# Varying an antibody against the mRNA interferase MazF

The starting design was a 223-residue antibody Fv directed at MazF from Actinomycetes, an RNA-cleaving toxin.

Target sequence: MTGDYGYSRGEVFRIKAPRDQRGHEQDGTRYAVIVQANHLLSLSTVLVAPTSTSSRETDFRPEVEVRGKTTRVLVEQTRAVDPGRLGESVGWLTGPEMAAVDQALKDVLGLP

Starting design: VH: QVQLQESGPGLVKPSETLSLTCTVSGFSVSDTSWHWVRQAPGKGLEWLGVIYSGGNTKYNTPFTSRLTISVDTSKNQFSLKLSSVTAADTAVYYCARTSRGAIAHWGQGTLVTVSS VL: EIVLTQSPDFQSVTPKEKVTITCRASQSVGTNLHWYQQKPDQSPKLLIKHATTLESGIPSRFSGSGSGTDFTLTINSLEAEDAATYYCQQNWNFPLTFGQGTKLEIK

Computed backbone of the complex, before any changes:
Amino acid sequence: MTGDYGYSRGEVFRIKAPRDQRGHEQDGTRYAVIVQANHLLSLSTVLVAPTSTSSRETDFRPEVEVRGKTTRVLVEQTRAVDPGRLGESVGWLTGPEMAAVDQALKDVLGLP
Amino acid sequence: QVQLQESGPGLVKPSETLSLTCTVSGFSVSDTSWHWVRQAPGKGLEWLGVIYSGGNTKYNTPFTSRLTISVDTSKNQFSLKLSSVTAADTAVYYCARTSRGAIAHWGQGTLVTVSS
Amino acid sequence: EIVLTQSPDFQSVTPKEKVTITCRASQSVGTNLHWYQQKPDQSPKLLIKHATTLESGIPSRFSGSGSGTDFTLTINSLEAEDAATYYCQQNWNFPLTFGQGTKLEIK
């Protein structure tokens, strides 16, 4: 088991966006919340759910606060990223916020 | 190995500003979040606030008007300023680091006495 | 603000006995509940994180249980060095809060 990676489930990071081949910026997404279980953080990639202030409101995109601004967690876009893409830590989600993310993840994955 | 060291004056006069610095070694101050916690003599632990590497802060409610937590990435330090102190602010002040969603690594603490 | 109430406030215990300390939250904190040990004149030391997860380097005689509002720290077969004050702490919501502490002494 490797050492402390400086991040944990529910923590919000700025994500270093890879350059789009077509030069397009993503639709305002530049933060992501760690959704991987803490006991699995030694894996070579980490599961993150991005956030976006411009995203369409849906029941499976919980509203959370990042840096004082309301945004939505796009749980349906959860993806594995290289930990080197994690930039600055900007905070963590509260328990109620993370509980809403947990429920949204269950919904989009079809889990009971 | 992560080490945290509090430093600052041990004696502060009432109505003045208490100022402390936490020097971090073995880990970058830019990589996680950092807390101040205090403990009055003979009393329990009281969380004061947290700062994230991006500069965002959260403060405990009674301190929102008096407390400032800041980070200096060039010195690998973060600091606390508590204005308008009274004898009730006499305590051991600890700096601490978030690790895996919990407050995990603590400095040794420094006693600050508020007295005329 | 979430209030954490520990019980008992104080307990005098004999080595090798099982010790149980409780923490009750004024509202659900899920599993966002952590346990600390503080010996006299020392910094707090994280023992249990997320209600049940033993921190690296902590002896296996320590364990945590519970979720929601009721939590327990257990020391199976108390050692003399376990004489300390124990605190629970929640990070479910801001402000972060600690319990009032439970002091264990050796008889």

Every structure and every shift in binding described here was computed, not measured. Binder residues are tagged HC (heavy chain) or LC (light chain), untagged residues belong to MazF, and numbering runs sequentially along each chain.

In the starting model, HC His35, HC Val50, HC Tyr52, LC Phe94 and LC Leu96 gathered around the target's Trp92. CDR-H2 hydrogen-bonded to the backbone of Ser89 and Val90, while LC Trp92 lay against the helical Gly95 and Pro96. Elsewhere, HC Lys58 formed a salt bridge with Glu65, HC Gly101 hydrogen-bonded to Ser8, and LC His50 to Asn38.

Each round made one change to the parent sequence, meaning the best design up to that point.

## Round 1: LC Trp92Ser

In predicted binding, the LC Trp92Ser variant was impaired. This CDR-L3 tryptophan had covered Gly95 and Pro96 and shared a backbone hydrogen bond with Gly95. The variant could not be placed reliably on the target, so blaming the lost ring is only an inference. The tryptophan stayed.

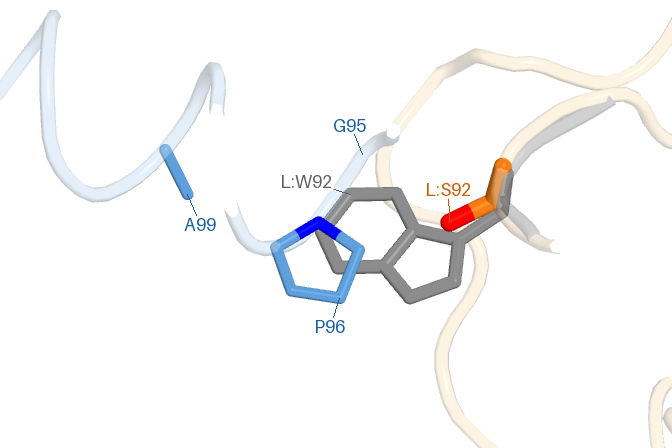
LC Trp92Ser, laid onto the earlier pose near Gly95, Pro96 and Ala99, with the old side chain gray, the new one orange and target residues blue. These views use one predicted model apiece and draw its polar contacts as dashes; a bond that most other predictions lack is treated as absent in the text.

## Round 2: LC Asn32Tyr

The LC Asn32Tyr variant was predicted to perform better than the parent sequence. In CDR-L1, asparagine had only grazed Gly95, whereas tyrosine rested on Thr94 and Gly95 and hydrogen-bonded to the Leu93 backbone. The longer side chain probably closed a gap, and the change was carried forward.

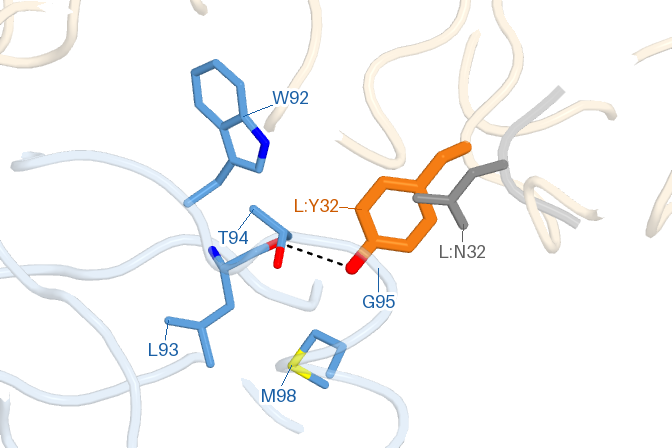
LC Asn32Tyr beside the target's Leu93, Thr94 and Gly95.

## Round 3: HC Asn56Gln

The HC Asn56Gln form was modelled to grip MazF about as tightly as before. The CDR-H2 asparagine had touched Arg67 and Gly68, while glutamine kept only Gly68, and HC Arg100 lost a salt bridge with Asp4. Lengthening the amide brought no evident benefit, so asparagine remained.

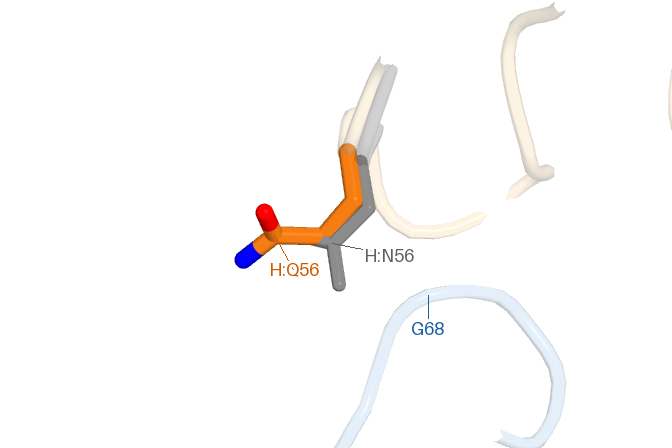
HC Asn56Gln near Gly68, with the old binder laid onto the new pose.

## Round 4: HC Asp31Arg

With HC Asp31Arg, the binder was predicted to bind far more tightly. The CDR-H1 aspartate had hydrogen-bonded to the Ser89 backbone but sat against Glu88, a like charge. Arginine bonded to the Tyr5 backbone instead, and the pose shifted: HC Phe27 settled on Tyr5 and Gly6, and HC Thr32 on Gly6.

Relief of charge repulsion and the new packing plausibly outweighed the salt bridges lost with Glu65 and Asp4. This became the parent sequence.

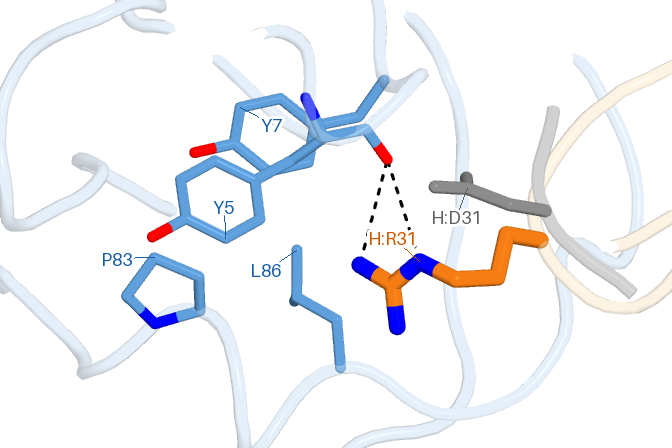
HC Asp31Arg among Tyr5, Tyr7, Pro83 and Leu86, with the old binder laid onto the new pose.

## Round 5: LC Tyr32Phe

Given LC Tyr32Phe, computed binding dropped. Both rings lay on Gly95, and the tyrosine's earlier bond to Leu93 was no longer seen in the parent sequence, so the contacts do not explain the loss. The hydroxyl seemed to matter nonetheless, and tyrosine was kept.

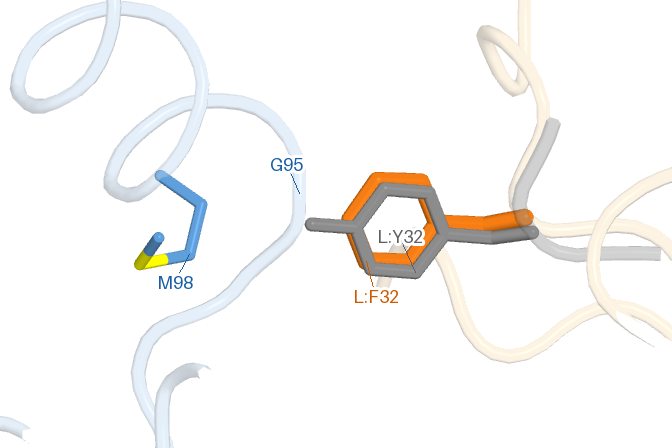
LC Tyr32Phe next to Gly95 and Met98.

## Round 6: LC Asn93Asp

Following LC Asn93Asp, predicted binding was essentially unaltered. The CDR-L3 asparagine had leaned on Thr94, which the similarly shaped but charged aspartate merely brushed. That contact probably contributed little, and the change was set aside.

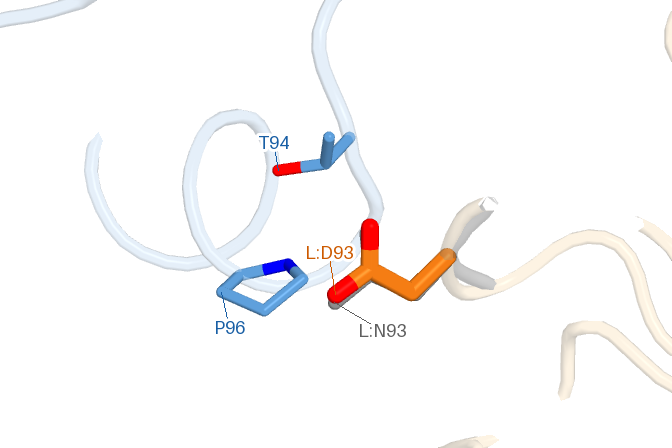
LC Asn93Asp with Thr94 and Pro96.

## Round 7: HC Arg100Tyr

Binding-wise, the HC Arg100Tyr variant was predicted to be about unchanged. The CDR-H3 arginine had touched Asn38 and bonded to its backbone. Tyrosine instead hydrogen-bonded to Asp4 and packed against Asp4, Gly6 and Leu41, keeping the main-chain bond to Ser8, while HC Phe27 left Gly6. It looked like an even trade, and arginine stayed.

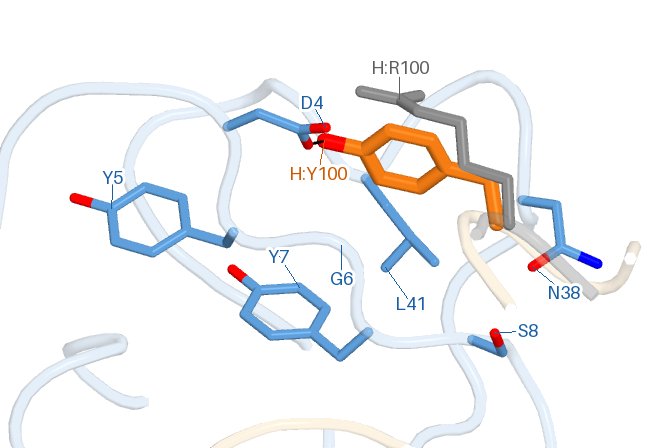
HC Arg100Tyr amid Asp4, Gly6, Ser8, Asn38 and Leu41.

## Round 8: HC Ser99Pro

Against the target, HC Ser99Pro performed worse than the parent sequence in the predictions. Serine had hydrogen-bonded to Asp4, while proline hardly reached Ser8. HC Arg100 and HC Gly101 both lost their backbone bonds to Ser8, suggesting that the rigid ring distorted CDR-H3. New packing elsewhere did not compensate, and the change was dropped.

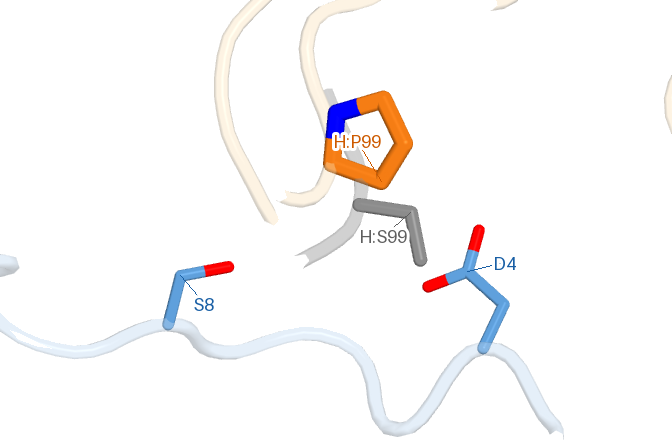
HC Ser99Pro near Asp4 and Ser8.

## Round 9: HC Arg31Glu

The HC Arg31Glu form was expected to grip the target far less tightly. Arginine's bond to the Tyr5 backbone vanished, and glutamate found no lasting partner. HC Arg100 lost its bond to Ser8 and its packing on Asn38, although HC Lys58 regained Glu65. Like aspartate before it, glutamate was probably repelled by acidic target residues such as Glu88. Arginine was retained.

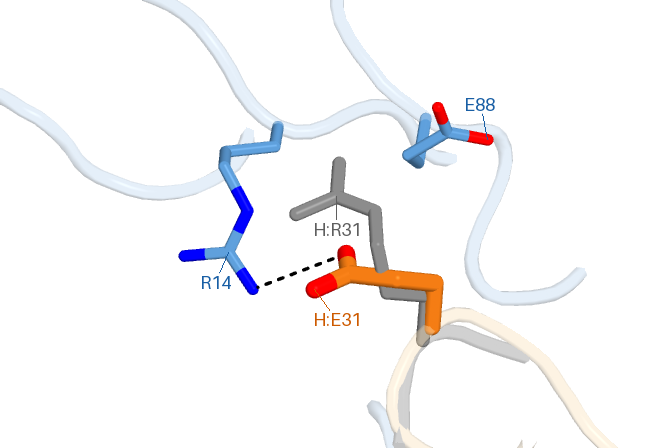
HC Arg31Glu with Arg14 and Glu88, the old binder laid onto the new pose.

## Round 10: HC Thr32Asn

With HC Thr32Asn, the modelled binder appeared to bind about as tightly. Threonine had simply rested on Gly6, and asparagine added hydrogen bonds to that residue's backbone. HC Arg31 also reached Phe13, and HC Asn56 bonded to Arg67. The extra contacts yielded no clear advantage, so the parent sequence stood.

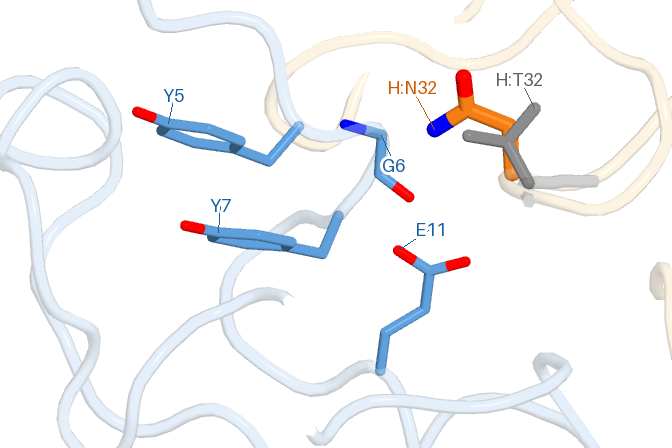
HC Thr32Asn alongside Tyr5, Gly6, Tyr7 and Glu11.

## Round 11: LC Trp92Ser

Given LC Trp92Ser, now in the newer parent sequence, predicted binding dropped again. This time the variant could be placed: serine preserved the backbone hydrogen bond with Gly95 but lost the packing on Gly95 and Pro96. Glycine and proline offer a good seat for a flat ring, which likely explains the tryptophan's value. It stayed.

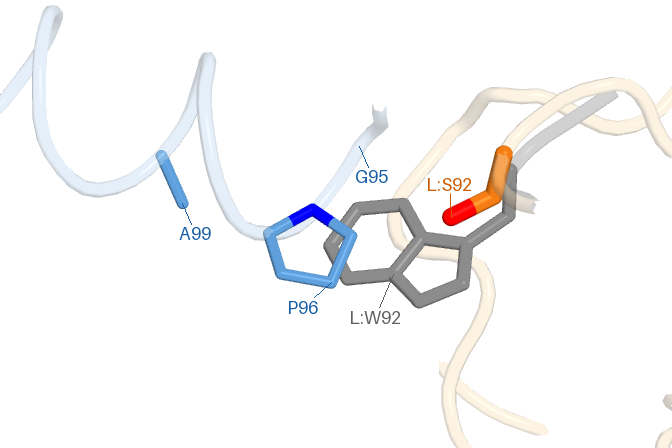
LC Trp92Ser facing Gly95, Pro96 and Ala99.

## Round 12: HC Tyr52Phe

Following HC Tyr52Phe, computed binding was enhanced. Both CDR-H2 rings lay along the target from Ser89 to Trp92, so the contacts leave the gain unexplained. One possibility is that the tyrosine's hydroxyl gave up water without finding a partner. Phenylalanine was carried forward.

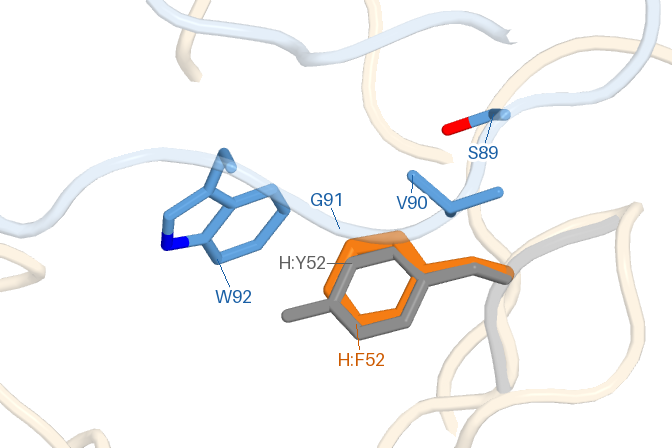
HC Tyr52Phe against the target's Ser89, Val90, Gly91 and Trp92.

## Round 13: HC Arg31Met

In predicted binding, the HC Arg31Met variant was roughly unchanged. Arginine had packed against Tyr5, while methionine only skimmed Tyr5, Tyr7, Phe13 and Gly87. That a neutral residue did as well suggests round 4 owed more to removing a negative charge than to adding a positive one. Arginine remained.

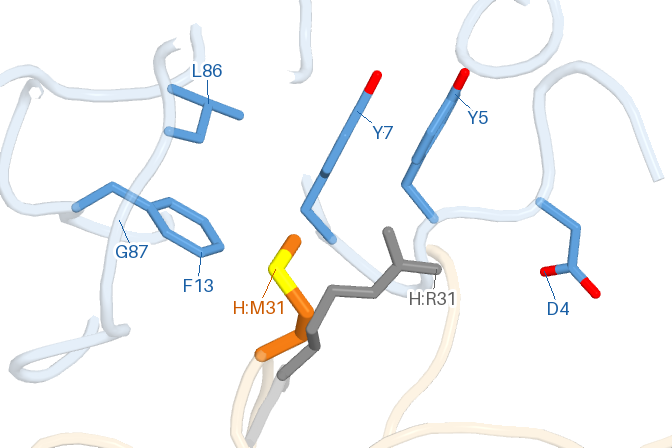
HC Arg31Met among Tyr5, Tyr7, Phe13 and Gly87.

## Round 14: HC Arg100Asn

The HC Arg100Asn variant was computed to perform on par with the parent sequence. Arginine's contacts with Ser8, Asn38 and Leu41 gave way to a hydrogen bond to the Gly3 backbone. New bonds from HC Arg31 to Leu86 and HC Ser99 to Asp4 may have made up the difference. The change was not kept.

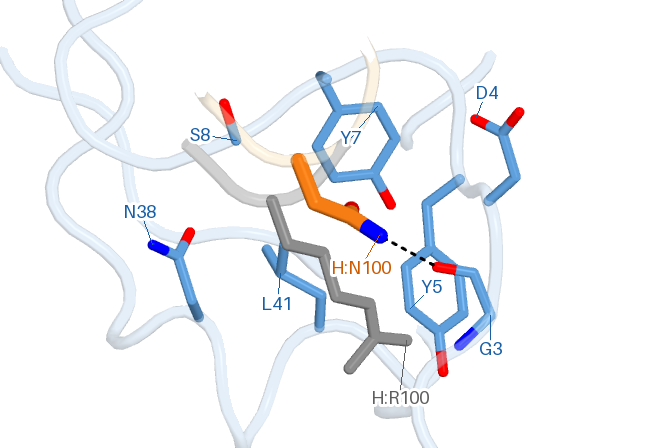
HC Arg100Asn with Gly3, Ser8, Asn38 and Leu41.

## Round 15: HC Ser33Ile

The HC Ser33Ile form was predicted to hold MazF about as tightly. Serine had scarcely met the target's Glu11 and Trp92, and isoleucine pressed on both. Any reward for covering the tryptophan was perhaps offset by putting a greasy group beside a charge. Serine stayed.

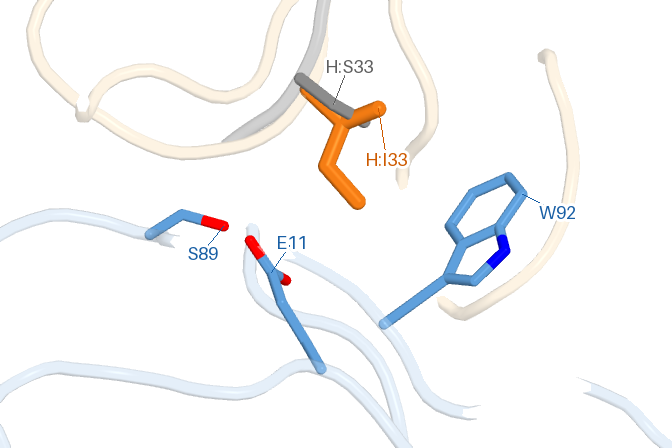
HC Ser33Ile near the target's Glu11, Ser89 and Trp92.

## Round 16: HC Ser53Gly

With HC Ser53Gly, the binder appeared in the predictions to bind more tightly. Serine's side chain had hydrogen-bonded to the Ser89 backbone, whereas glycine did so through its main chain. HC Ser30 gained a backbone bond with Ser89 too, HC Arg31 bonded to Leu86, and HC Val50 met the target's Trp92. Removing the side chain may have let the loops settle closer. The change was kept.

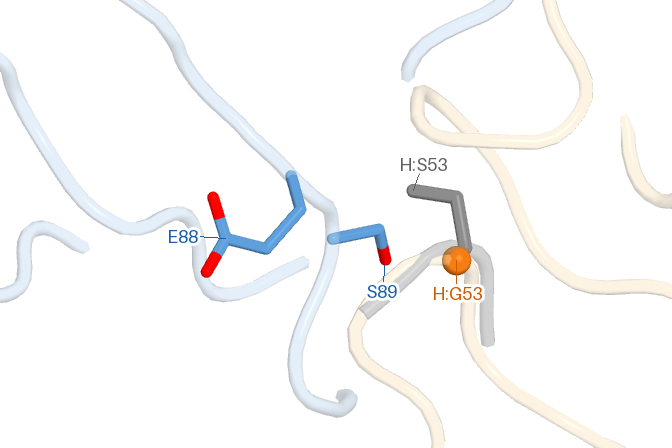
HC Ser53Gly beside Glu88 and Ser89.

## LC Asn32Tyr/HC Asp31Arg/HC Tyr52Phe/HC Ser53Gly

The best design in the series combined these four changes. It was predicted to bind far better than the start, and its interface was modelled with confidence.

Final design: VH: QVQLQESGPGLVKPSETLSLTCTVSGFSVSRTSWHWVRQAPGKGLEWLGVIFGGGNTKYNTPFTSRLTISVDTSKNQFSLKLSSVTAADTAVYYCARTSRGAIAHWGQGTLVTVSS VL: EIVLTQSPDFQSVTPKEKVTITCRASQSVGTYLHWYQQKPDQSPKLLIKHATTLESGIPSRFSGSGSGTDFTLTINSLEAEDAATYYCQQNWNFPLTFGQGTKLEIK

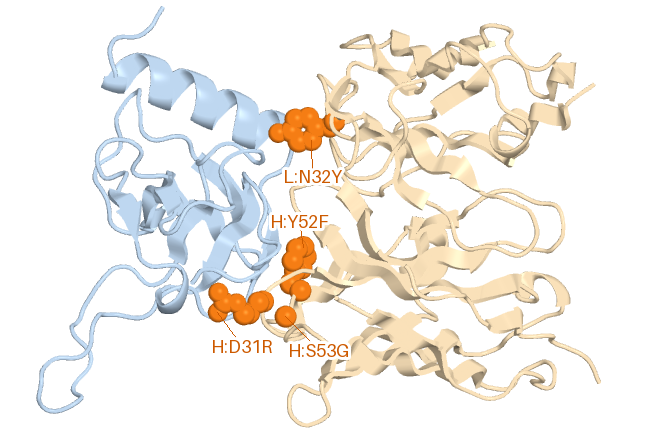
The final complex, with MazF pale blue, the binder pale orange and the side chains that differ from the start as orange spheres.

## What MazF wants from a binder

The predictions favored a binder that follows the target from Ser89 to Pro96. HC His35, HC Val50, HC Phe52, LC Phe94 and LC Leu96 enclosed the target's Trp92, while HC Ser30, HC Gly53 and HC Gly54 held Ser89 backbone to backbone. Along this stretch, phenylalanine was preferred to tyrosine at HC 52, and glycine to serine at HC 53. Over the helix, the models favored large aromatics: tryptophan at LC 92, and tyrosine rather than phenylalanine at LC 32.

Near the target's N-terminus, they favored a non-acidic residue at HC 31, with arginine and methionine serving about equally. HC 100 accepted quite different side chains, and the changes tried at HC 32, HC 33, HC 56 and LC 93 made little difference. The predictions argued against proline at HC 99, against trimming either of those light-chain aromatics and, most strongly, against a negative charge at HC 31.